# Substitutions in an antibody Fv against a nucleotidyltransferase domain-containing protein

Target, a nucleotidyltransferase domain-containing protein: MYSSHMSRESVDAETEKVLNEFKRRVARIYGPRLKEVILYGSYARGEATEGSDIDLLIVLEGEVVPGREIDRIIDVVTEVNLRYGVLLSVYPISEREYKEINSPLLKAVRREGVRV

Starting Fv, with heavy (HC) and light (LC) chains each numbered sequentially: VH: EVQLVESGGGLVQPGGSLRLSCAASGFTSSFQLYHWVRQAPGKGLEWVASILVRLGTKSYADSVKGRFTISADTSKNTAYLQMNSLRAEDTAVYYCARIKAKVSGGRLDLTLALAYWGQGTLVTVSS VL: DIQMTQSPSSLSASVGDRVTITCRASQSIRNLLAWYQQKPGKAPKLLIYSASNLQSGVPSRFSGSRSGTDFTLTISSLQPEDFATYYCQQNSNYLYTFGQGTKVEIK

Co-folded model of the target and the binder:
């Protein structure tokens, strides 16, 4: 809770609009299956530059087959990119994997990630 | 092999109409974002229109708004450009182009640049 | 409306020369700029995406850079097959915009 609150407050107003629209659109696709949208990487750390991607994890209930989930979200990602002039980098993962896997990426997300 | 093939160009009088087609093959994803880009003889490139097929999002250059309509038929993997009220300044080679989506390690990244191009179809508007 | 001002409109160069082409955006487009090469009678070919990333299959003598709203395409040692017209293009919104083009000719 502590890091989520502080990192979110450091996100500029335009980025906040992007995150809110992305979450709204993905929530419409997945409904209750969507458990979390988590900002990580340079934007979550307050270190983003003009060339930085906006790194997003989407945590989903049940089995995640990456190709299937990407096919579901790619049009929304594209439309958000073109509407706001940004580059989203989106990683779908199961709730089980998010809680259980100790990869360097997921350790960093748990430490520095910001709930959207 | 990925391929885009334009067709439907030709000679037409001012005020006339033409419909261009862009047939796509070799793409493995159902994701489709088509662009039309034109080039008048001896001139530079001009973006004309785009369609994000599954969402139906369409965009047009100001120079063609109200006269051109972009559409797509997913069952045929084909995009269309309906051109009405044609003018001499619409004379150009019309290219179809698409972006590339990159997926690696379960992560989606988009480049938004026009990675795939057809060879173009010539439209001549002349009285 | 985002304007892309490309310069020079043409240049003459010899094989082996270092060639620099510039493009200026009328407002911030972040790094959302592509470079294309076009030879006579052919479709454009993507060289550089996101300002500085080399497209697969493009020779390493091509590079792109950005400073604010100024973008540069560099050919470090011009080869005979590089005589062509080059276009920049912004893709930061739905209204993709091309620069006017730079024709690179044999001196």
């Amino acid at each position: 809770m502590y890091s989520s609150h502080m990192s979110r407050e450091s996100v500029d107003a335009e980025t906040e609009k992007v995150l809110n629209e992305f979450k709204r659109r993905v929530a419409r696709i997945y409904g209750p299956r969507l458990k979390e949208v988590i900002l990580y990487g340079s934007y979550a750390r307050g270190e983003a530059t003009e060339g930085s991607d906006i790194d997003l994890l989407i945590v989903l209930e049940g089995e995640v087959v990456p190709g299937r989930e990407i096919d579901r979200i790619i049009d929304v990602v594209t439309e958000v990119n073109l509407r706001y002039g940004v580059l989203l980098s989106v990683y779908p993962i199961s709730e089980r994997e998010y809680k259980e896997i100790n990869s360097p990426l997921l350790k960093a997300v748990r430490r520095e990630g910001v709930r959207v | 092999e990925v391929q885009l093939v334009e067709s439907g160009g030709g000679l037409v009088q001012p005020g006339g109409s033409l419909r261009l087609s862009c047939a796509a093959s070799g793409f493995t994803s159902s994701f489709q974002l088509y662009h039309w880009v034109r080039q008048a003889p001896g001139k530079g490139l001009e973006w004309v229109a785009s369609i994000l097929v599954r969402l139906g999002t369409k965009s047009y250059a100001d120079s063609v708004k109200g006269r051109f309509t972009i559409s797509a038929d997913t069952s045929k993997n084909t995009a269309y450009l309906q051109m009405n009220s044609l003018r001499a300044e619409d004379t150009a080679v019309y290219y179809c182009a698409r972006i590339k989506a990159k997926v690696s390690g379960g992560r989606l990244d988009l480049t938004l640049a026009l990675a795939y191009w057809g060879q173009g179809t010539l439209v001549t508007v002349s009285s | 409306d985002i304007q892309m001002t490309q310069s020079p409109s043409s240049l003459s160069a010899s094989v082996g020369d270092r060639v620099t082409i510039t493009c200026r955006a009328s407002q911030s487009i972040r790094n959302l700029l592509a470079w294309y090469q076009q030879k006579p009678g052919k479709a454009p070919k993507l060289l550089i995406y996101s300002a500085s990333n080399l497209q697969s299959g493009v020779p390493s003598r091509f590079s792109g850079s950005r400073s604010g709203t100024d973008f540069t395409l560099t050919i470090s040692s011009l080869q005979p097959e590089d005589f062509a017209t080059y276009y920049c293009q912004q893709n930061s919104n739905y209204l993709y915009t091309f620069g006017q083009g730079t024709k690179v000719e044999i001196k």

All structures and binding effects were computed, and none was tested experimentally.

## 1. LC S92G

LC S92, in CDR-L3, formed a backbone-to-backbone hydrogen bond with target G85. The predicted call for LC S92G was no difference.

Glycine only grazed G85, while LC N31 gained a hydrogen bond to the backbone of target G51, which may have offset the loss. The starting sequence remained the working design.

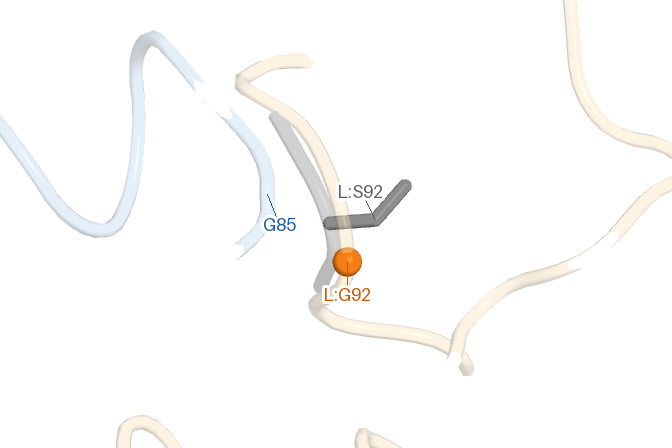
LC S92G beside target G85, with the old side chain in gray, the new one in orange and target residues in blue. These views use one predicted model apiece and draw its polar contacts as dashes; the description keeps to bonds found in a majority of the models.

## 2. HC L110Q

HC L110, in CDR-H3, lay against the helical target residues I74, V77 and T78. Due to HC L110Q, the predicted interaction was reinforced.

Glutamine stayed against T78, gave up I74 and V77, and hydrogen-bonded to target T78 and N81. Its amide probably satisfied polar groups that leucine could only cover. This candidate became the working design.

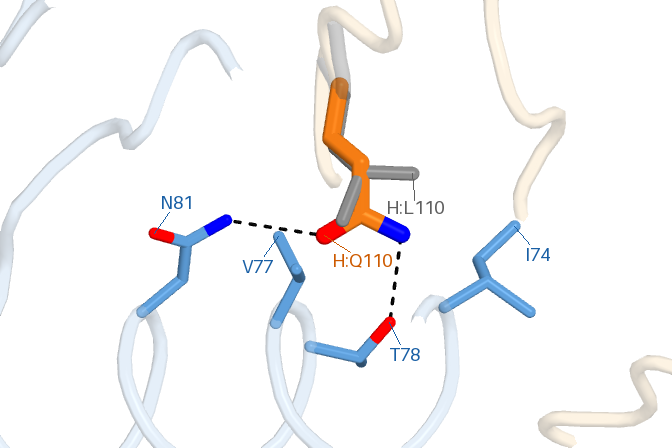
HC L110Q with target I74, V77, T78 and N81.

## 3. HC D109H

HC D109, in CDR-H3, hydrogen-bonded to target S89 but sat near the like charge of target D53. Judged against the working design, the HC D109H variant's modeled hold on the target was neither firmer nor looser.

Histidine preserved the S89 bond and removed the charge conflict, while neighboring HC R107 lost its packing against S89. Any electrostatic relief may have been canceled by the cost of fitting a ring. The substitution was not retained.

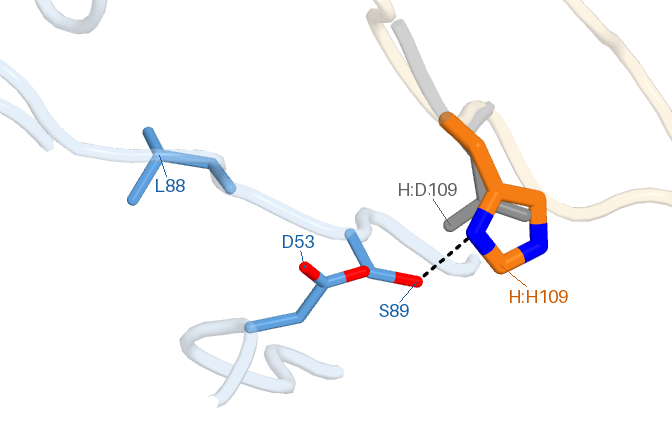
HC D109H with target D53, L88 and S89.

## 4. HC R54H

HC R54, in CDR-H2, formed salt bridges with target D71 and D75, rested against D75 and hydrogen-bonded to the D71 backbone. The predicted effect of HC R54H was weaker binding.

Histidine touched and hydrogen-bonded to D75, but the salt bridges disappeared, as did the bonds to D71 from this position and from HC S30. A shorter, mostly neutral side chain evidently could not span this acidic stretch of helix. Arginine was kept.

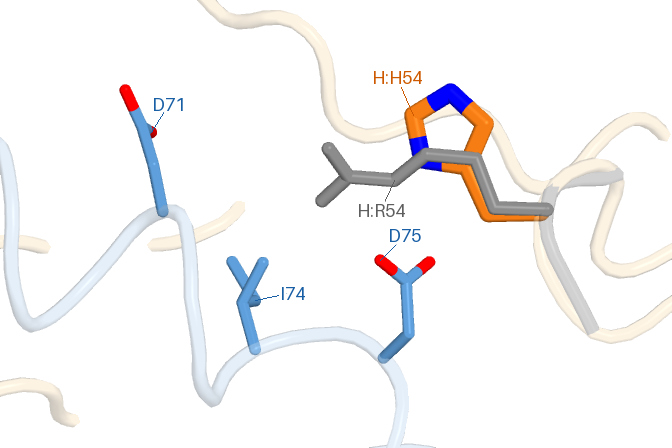
HC R54H with target D71, I74 and D75.

## 5. HC R54T

The next candidate replaced the same arginine, the partner of target D71 and D75, with threonine. With HC R54T, the complex was predicted to form far less readily.

Threonine also kept a hydrogen bond and contact with D75 alone. The HC S30 bond to D71 was again lost, along with a bond from LC R30 to target Y43. Both replacements suggested that hydrogen bonding could not stand in for arginine's charge and reach. The working design was unchanged.

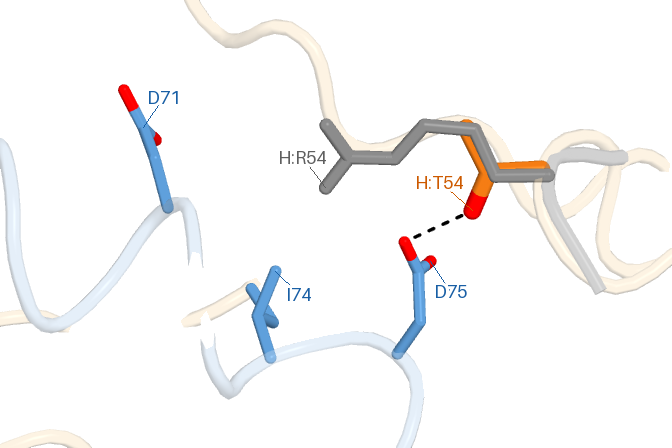
HC R54T with target D71, I74 and D75.

## 6. HC L108M and HC Q110M

In CDR-H3, HC L108 nestled against target I70, I74 and V77 and paired its backbone with that of V90, while HC Q110 hydrogen-bonded to target T78 and N81. For HC L108M with Q110M, the predicted call was worse.

HC M108 retained the leucine's contacts and added packing against V90. HC M110 touched I74 and T78 without hydrogen bonding. Losing the glutamine's polar bonds was a plausible cause, consistent with candidate 2, although the substitutions were not tested separately. Neither was adopted.

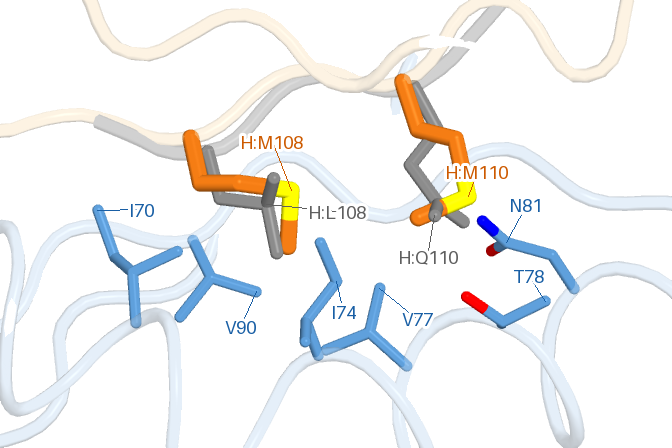
HC L108M and Q110M with target I70, I74, V77, T78, N81 and V90.

## 7. HC L52V

HC L52, in CDR-H2, rested on target T78 and E79. Due to HC L52V, the modeled interaction was undermined.

Valine contacted D75 and E79 but no longer reached T78, and the distant bond between LC R30 and target Y43 was lost. The shorter side chain probably covered the helix less well. Leucine stayed in place.

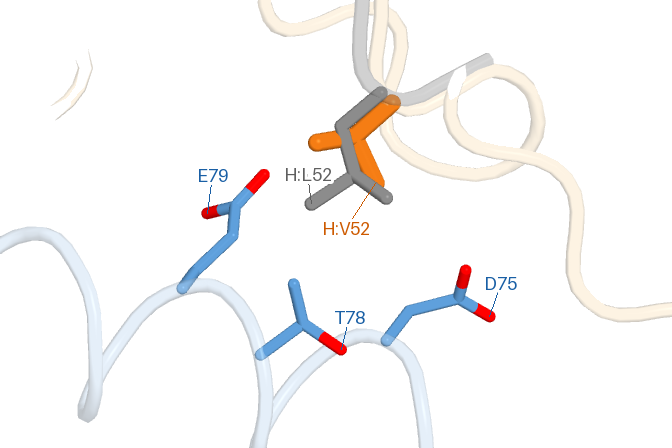
HC L52V with target D75, T78 and E79.

## 8. LC R30L and LC S50T

LC R30, in CDR-L1, lay along target E50 and hydrogen-bonded to Y43 and the backbones of E50, S52 and G85. LC S50, in CDR-L2, only brushed target L87. Compared with the working design, the variant carrying LC R30L and S50T had a looser predicted hold.

Leucine kept the E50 contact but none of the hydrogen bonds, and threonine remained marginal at L87. LC R66 gained a bond to the E50 backbone. The loss of arginine's donors was the likelier cause, though it was not isolated. Both substitutions were dropped.

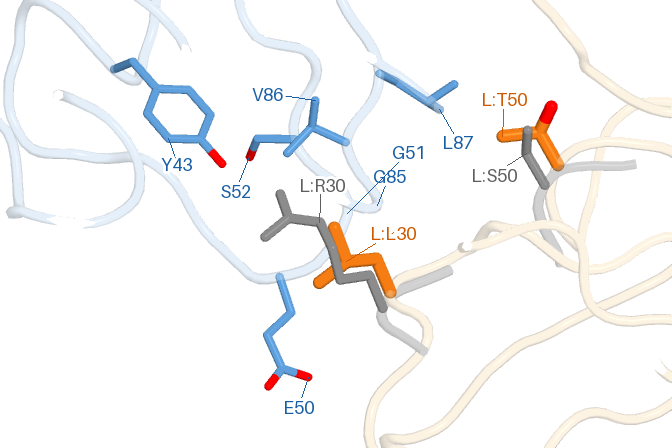
LC R30L and S50T with target Y43, E50, S52, G85 and L87.

## 9. HC L112H

HC L112, in CDR-H3, fitted against target N81, L82 and L87. The likely effect of HC L112H, as modeled, was weaker binding.

Histidine kept N81 and L82 but lost L87, and HC Q110 lost its bond to N81, although LC Y94 gained one to target E79. A flat, polar ring appeared to suit this leucine-lined site poorly and to disturb its neighbor. The candidate was set aside.

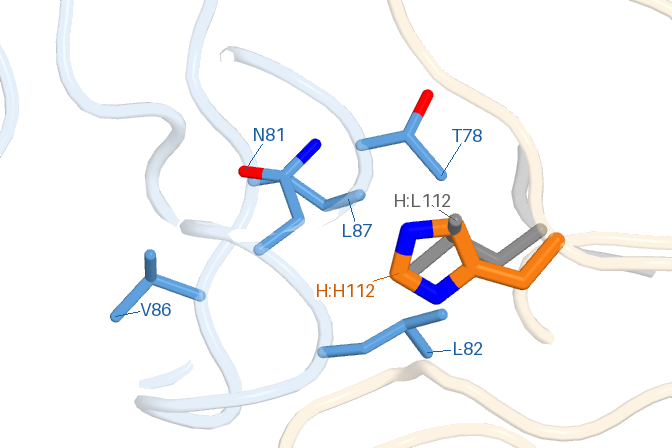
HC L112H with target N81, L82 and L87.

## 10. HC G106L

HC G106, in CDR-H3, lightly skirted target P66, I70, V90, Y91 and P92. After HC G106L, the complex was expected to form less readily.

Leucine settled against P66 and Y91, and LC N93 and LC Y94 gained backbone bonds to target L82, while HC R107 lost its packing against S89. These mostly added contacts did not explain the decline. The loop may have needed glycine's small size or backbone freedom, and glycine was kept.

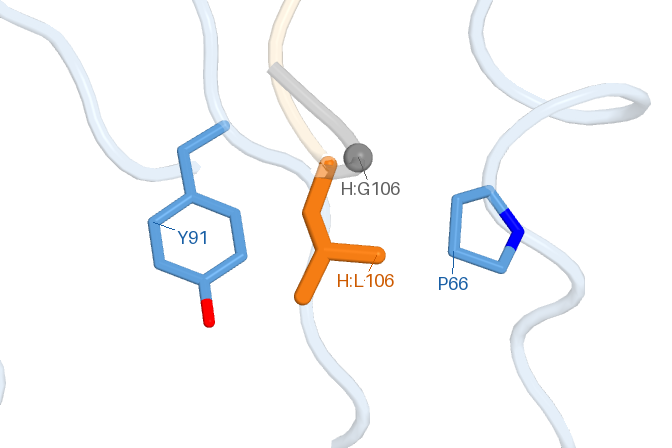
HC G106L with target P66 and Y91.

## 11. HC F31M

HC F31, in CDR-H1, covered target I74 and T78. HC F31M drew a predicted call of no difference.

Methionine contacted only I74, suggesting that an aromatic ring was dispensable at this hydrophobic position. The substitution was not carried forward.

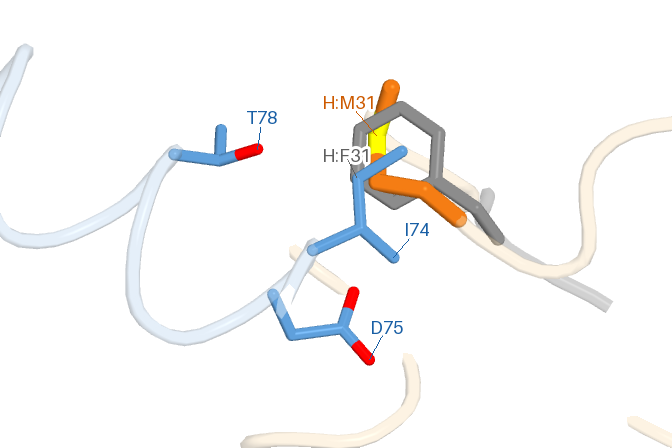
HC F31M with target I74, D75 and T78.

## 12. HC D109T

HC D109 still hydrogen-bonded to target S89 and lay near the acidic target D53. Due to HC D109T, the computed interaction was reinforced.

Threonine leaned against S89 without the hydrogen bond, and the charge conflict was gone. Because histidine had also removed that conflict without benefit, the gain probably required a compact shape as well as neutrality. Threonine's β-branching may also have suited a position beside a target strand. HC D109T joined HC L110Q in the working design.

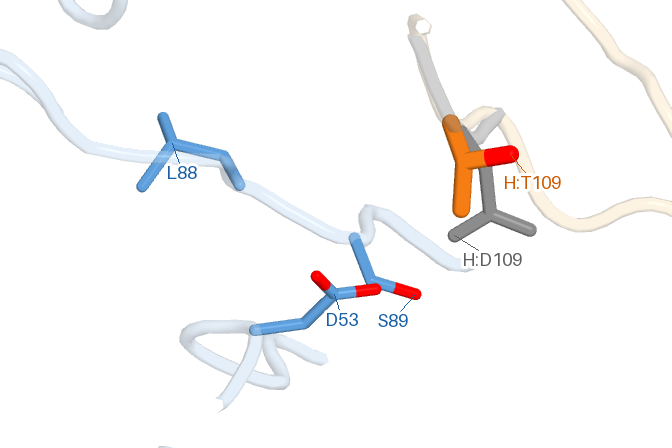
HC D109T with target D53, L88 and S89.

## 13. LC S92G

LC S92G was revisited in the updated design, where the serine made only glancing contact with target N81, L82 and G85. Judged against the working design, this variant's predicted hold was neither firmer nor looser.

Glycine remained loosely near L82 and G85. Elsewhere, LC R66 gained packing against target E50, LC S28 lost a bond to it, and HC R107 lost contact with target Y91. As before, the serine side chain seemed to contribute little. The substitution was not adopted.

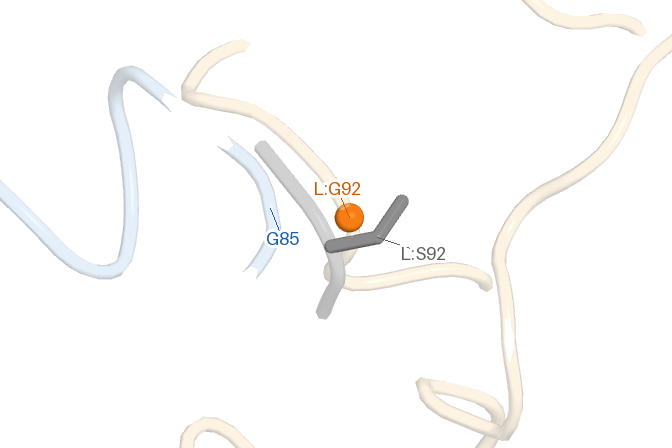
LC S92G beside target G85.

## 14. HC F31L and LC L95P

HC F31 now touched target I74, D75 and T78, whereas LC L95, in CDR-L3, had no consistent target contact. The predicted effect of HC F31L with LC L95P was stronger binding.

HC L31 rested on I74 and T78, LC P95 made no stable contact, and HC L33 newly met target L82. Leucine may have fitted the helix more closely, or proline, common at this position in kappa chains, may have steadied CDR-L3. Their contributions could not be separated, and both entered the working design.

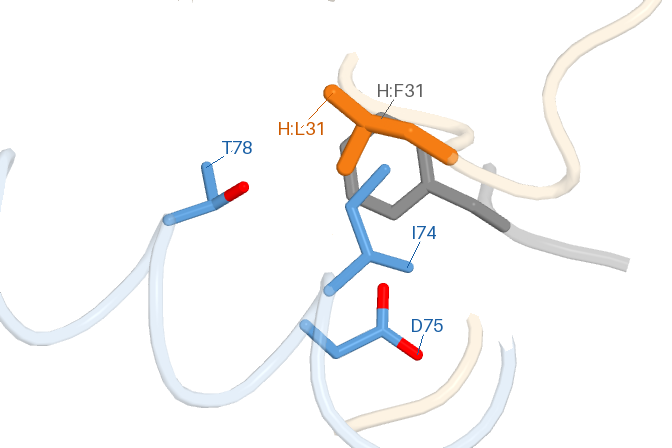
HC F31L with target I74, D75 and T78.

## 15. HC G106F and LC R30N

HC G106 lay at the margin of target P66, I70 and V90 to P92. LC R30 contacted target E50 and hydrogen-bonded to the backbones of Y84 and G85. With HC G106F and LC R30N, the complex was predicted to form less readily.

Phenylalanine met P66 and Y91, as leucine had, while asparagine only grazed E50, G51 and G85. Either added bulk in CDR-H3 or the lost arginine bonds could have been responsible, in line with candidates 10 and 8. Neither substitution was retained.

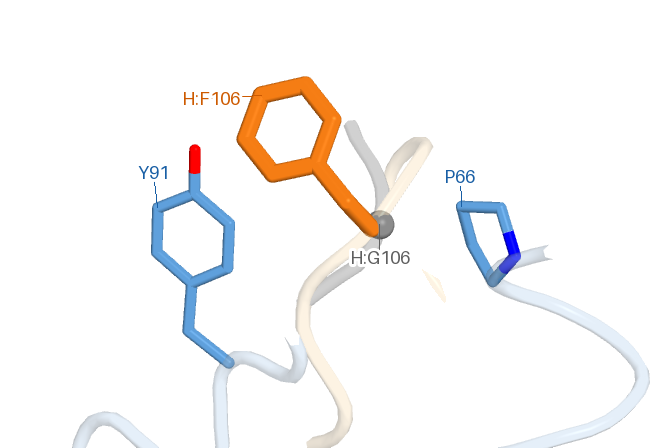
HC G106F with target P66 and Y91.

## Final design and target preferences

The best design was candidate 14, carrying HC F31L, HC D109T, HC L110Q and LC L95P. Its interface was modeled with confidence, and its predicted binding was far better than that of the starting Fv.

Final sequence: VH: EVQLVESGGGLVQPGGSLRLSCAASGFTSSLQLYHWVRQAPGKGLEWVASILVRLGTKSYADSVKGRFTISADTSKNTAYLQMNSLRAEDTAVYYCARIKAKVSGGRLTQTLALAYWGQGTLVTVSS VL: DIQMTQSPSSLSASVGDRVTITCRASQSIRNLLAWYQQKPGKAPKLLIYSASNLQSGVPSRFSGSRSGTDFTLTISSLQPEDFATYYCQQNSNYPYTFGQGTKVEIK

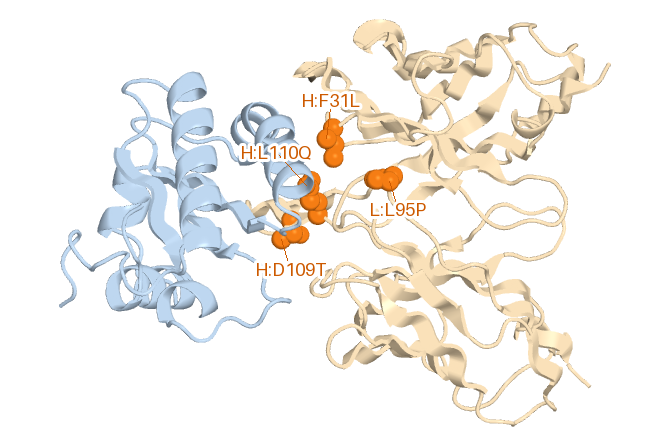
The final complex, with the target in pale blue, the binder in pale orange and side chains differing from the start as orange spheres.

The predictions favored a binder that matched the mixed chemistry of the target helix from I70 to L82. This meant arginine at HC 54 for the acidic D71 and D75, glutamine at HC 110 for the polar T78 and N81, and leucines at HC 52 for T78 and E79 and at HC 112 for L82 and L87. HC L108 covered target I70, I74 and V77 while pairing with the V90 backbone, and HC 31 accepted several hydrophobic side chains against I74.

Beside the target strand, the models preferred compact, neutral threonine at HC 109 and glycine at HC 106. Arginine at LC 30 appeared useful for bonding to the target backbone around G85, though it was only replaced in paired substitutions. The predictions argued against removing either arginine, shortening HC L52, placing histidine at HC 112, leaving an acid near target D53, or enlarging HC G106 to gain contact.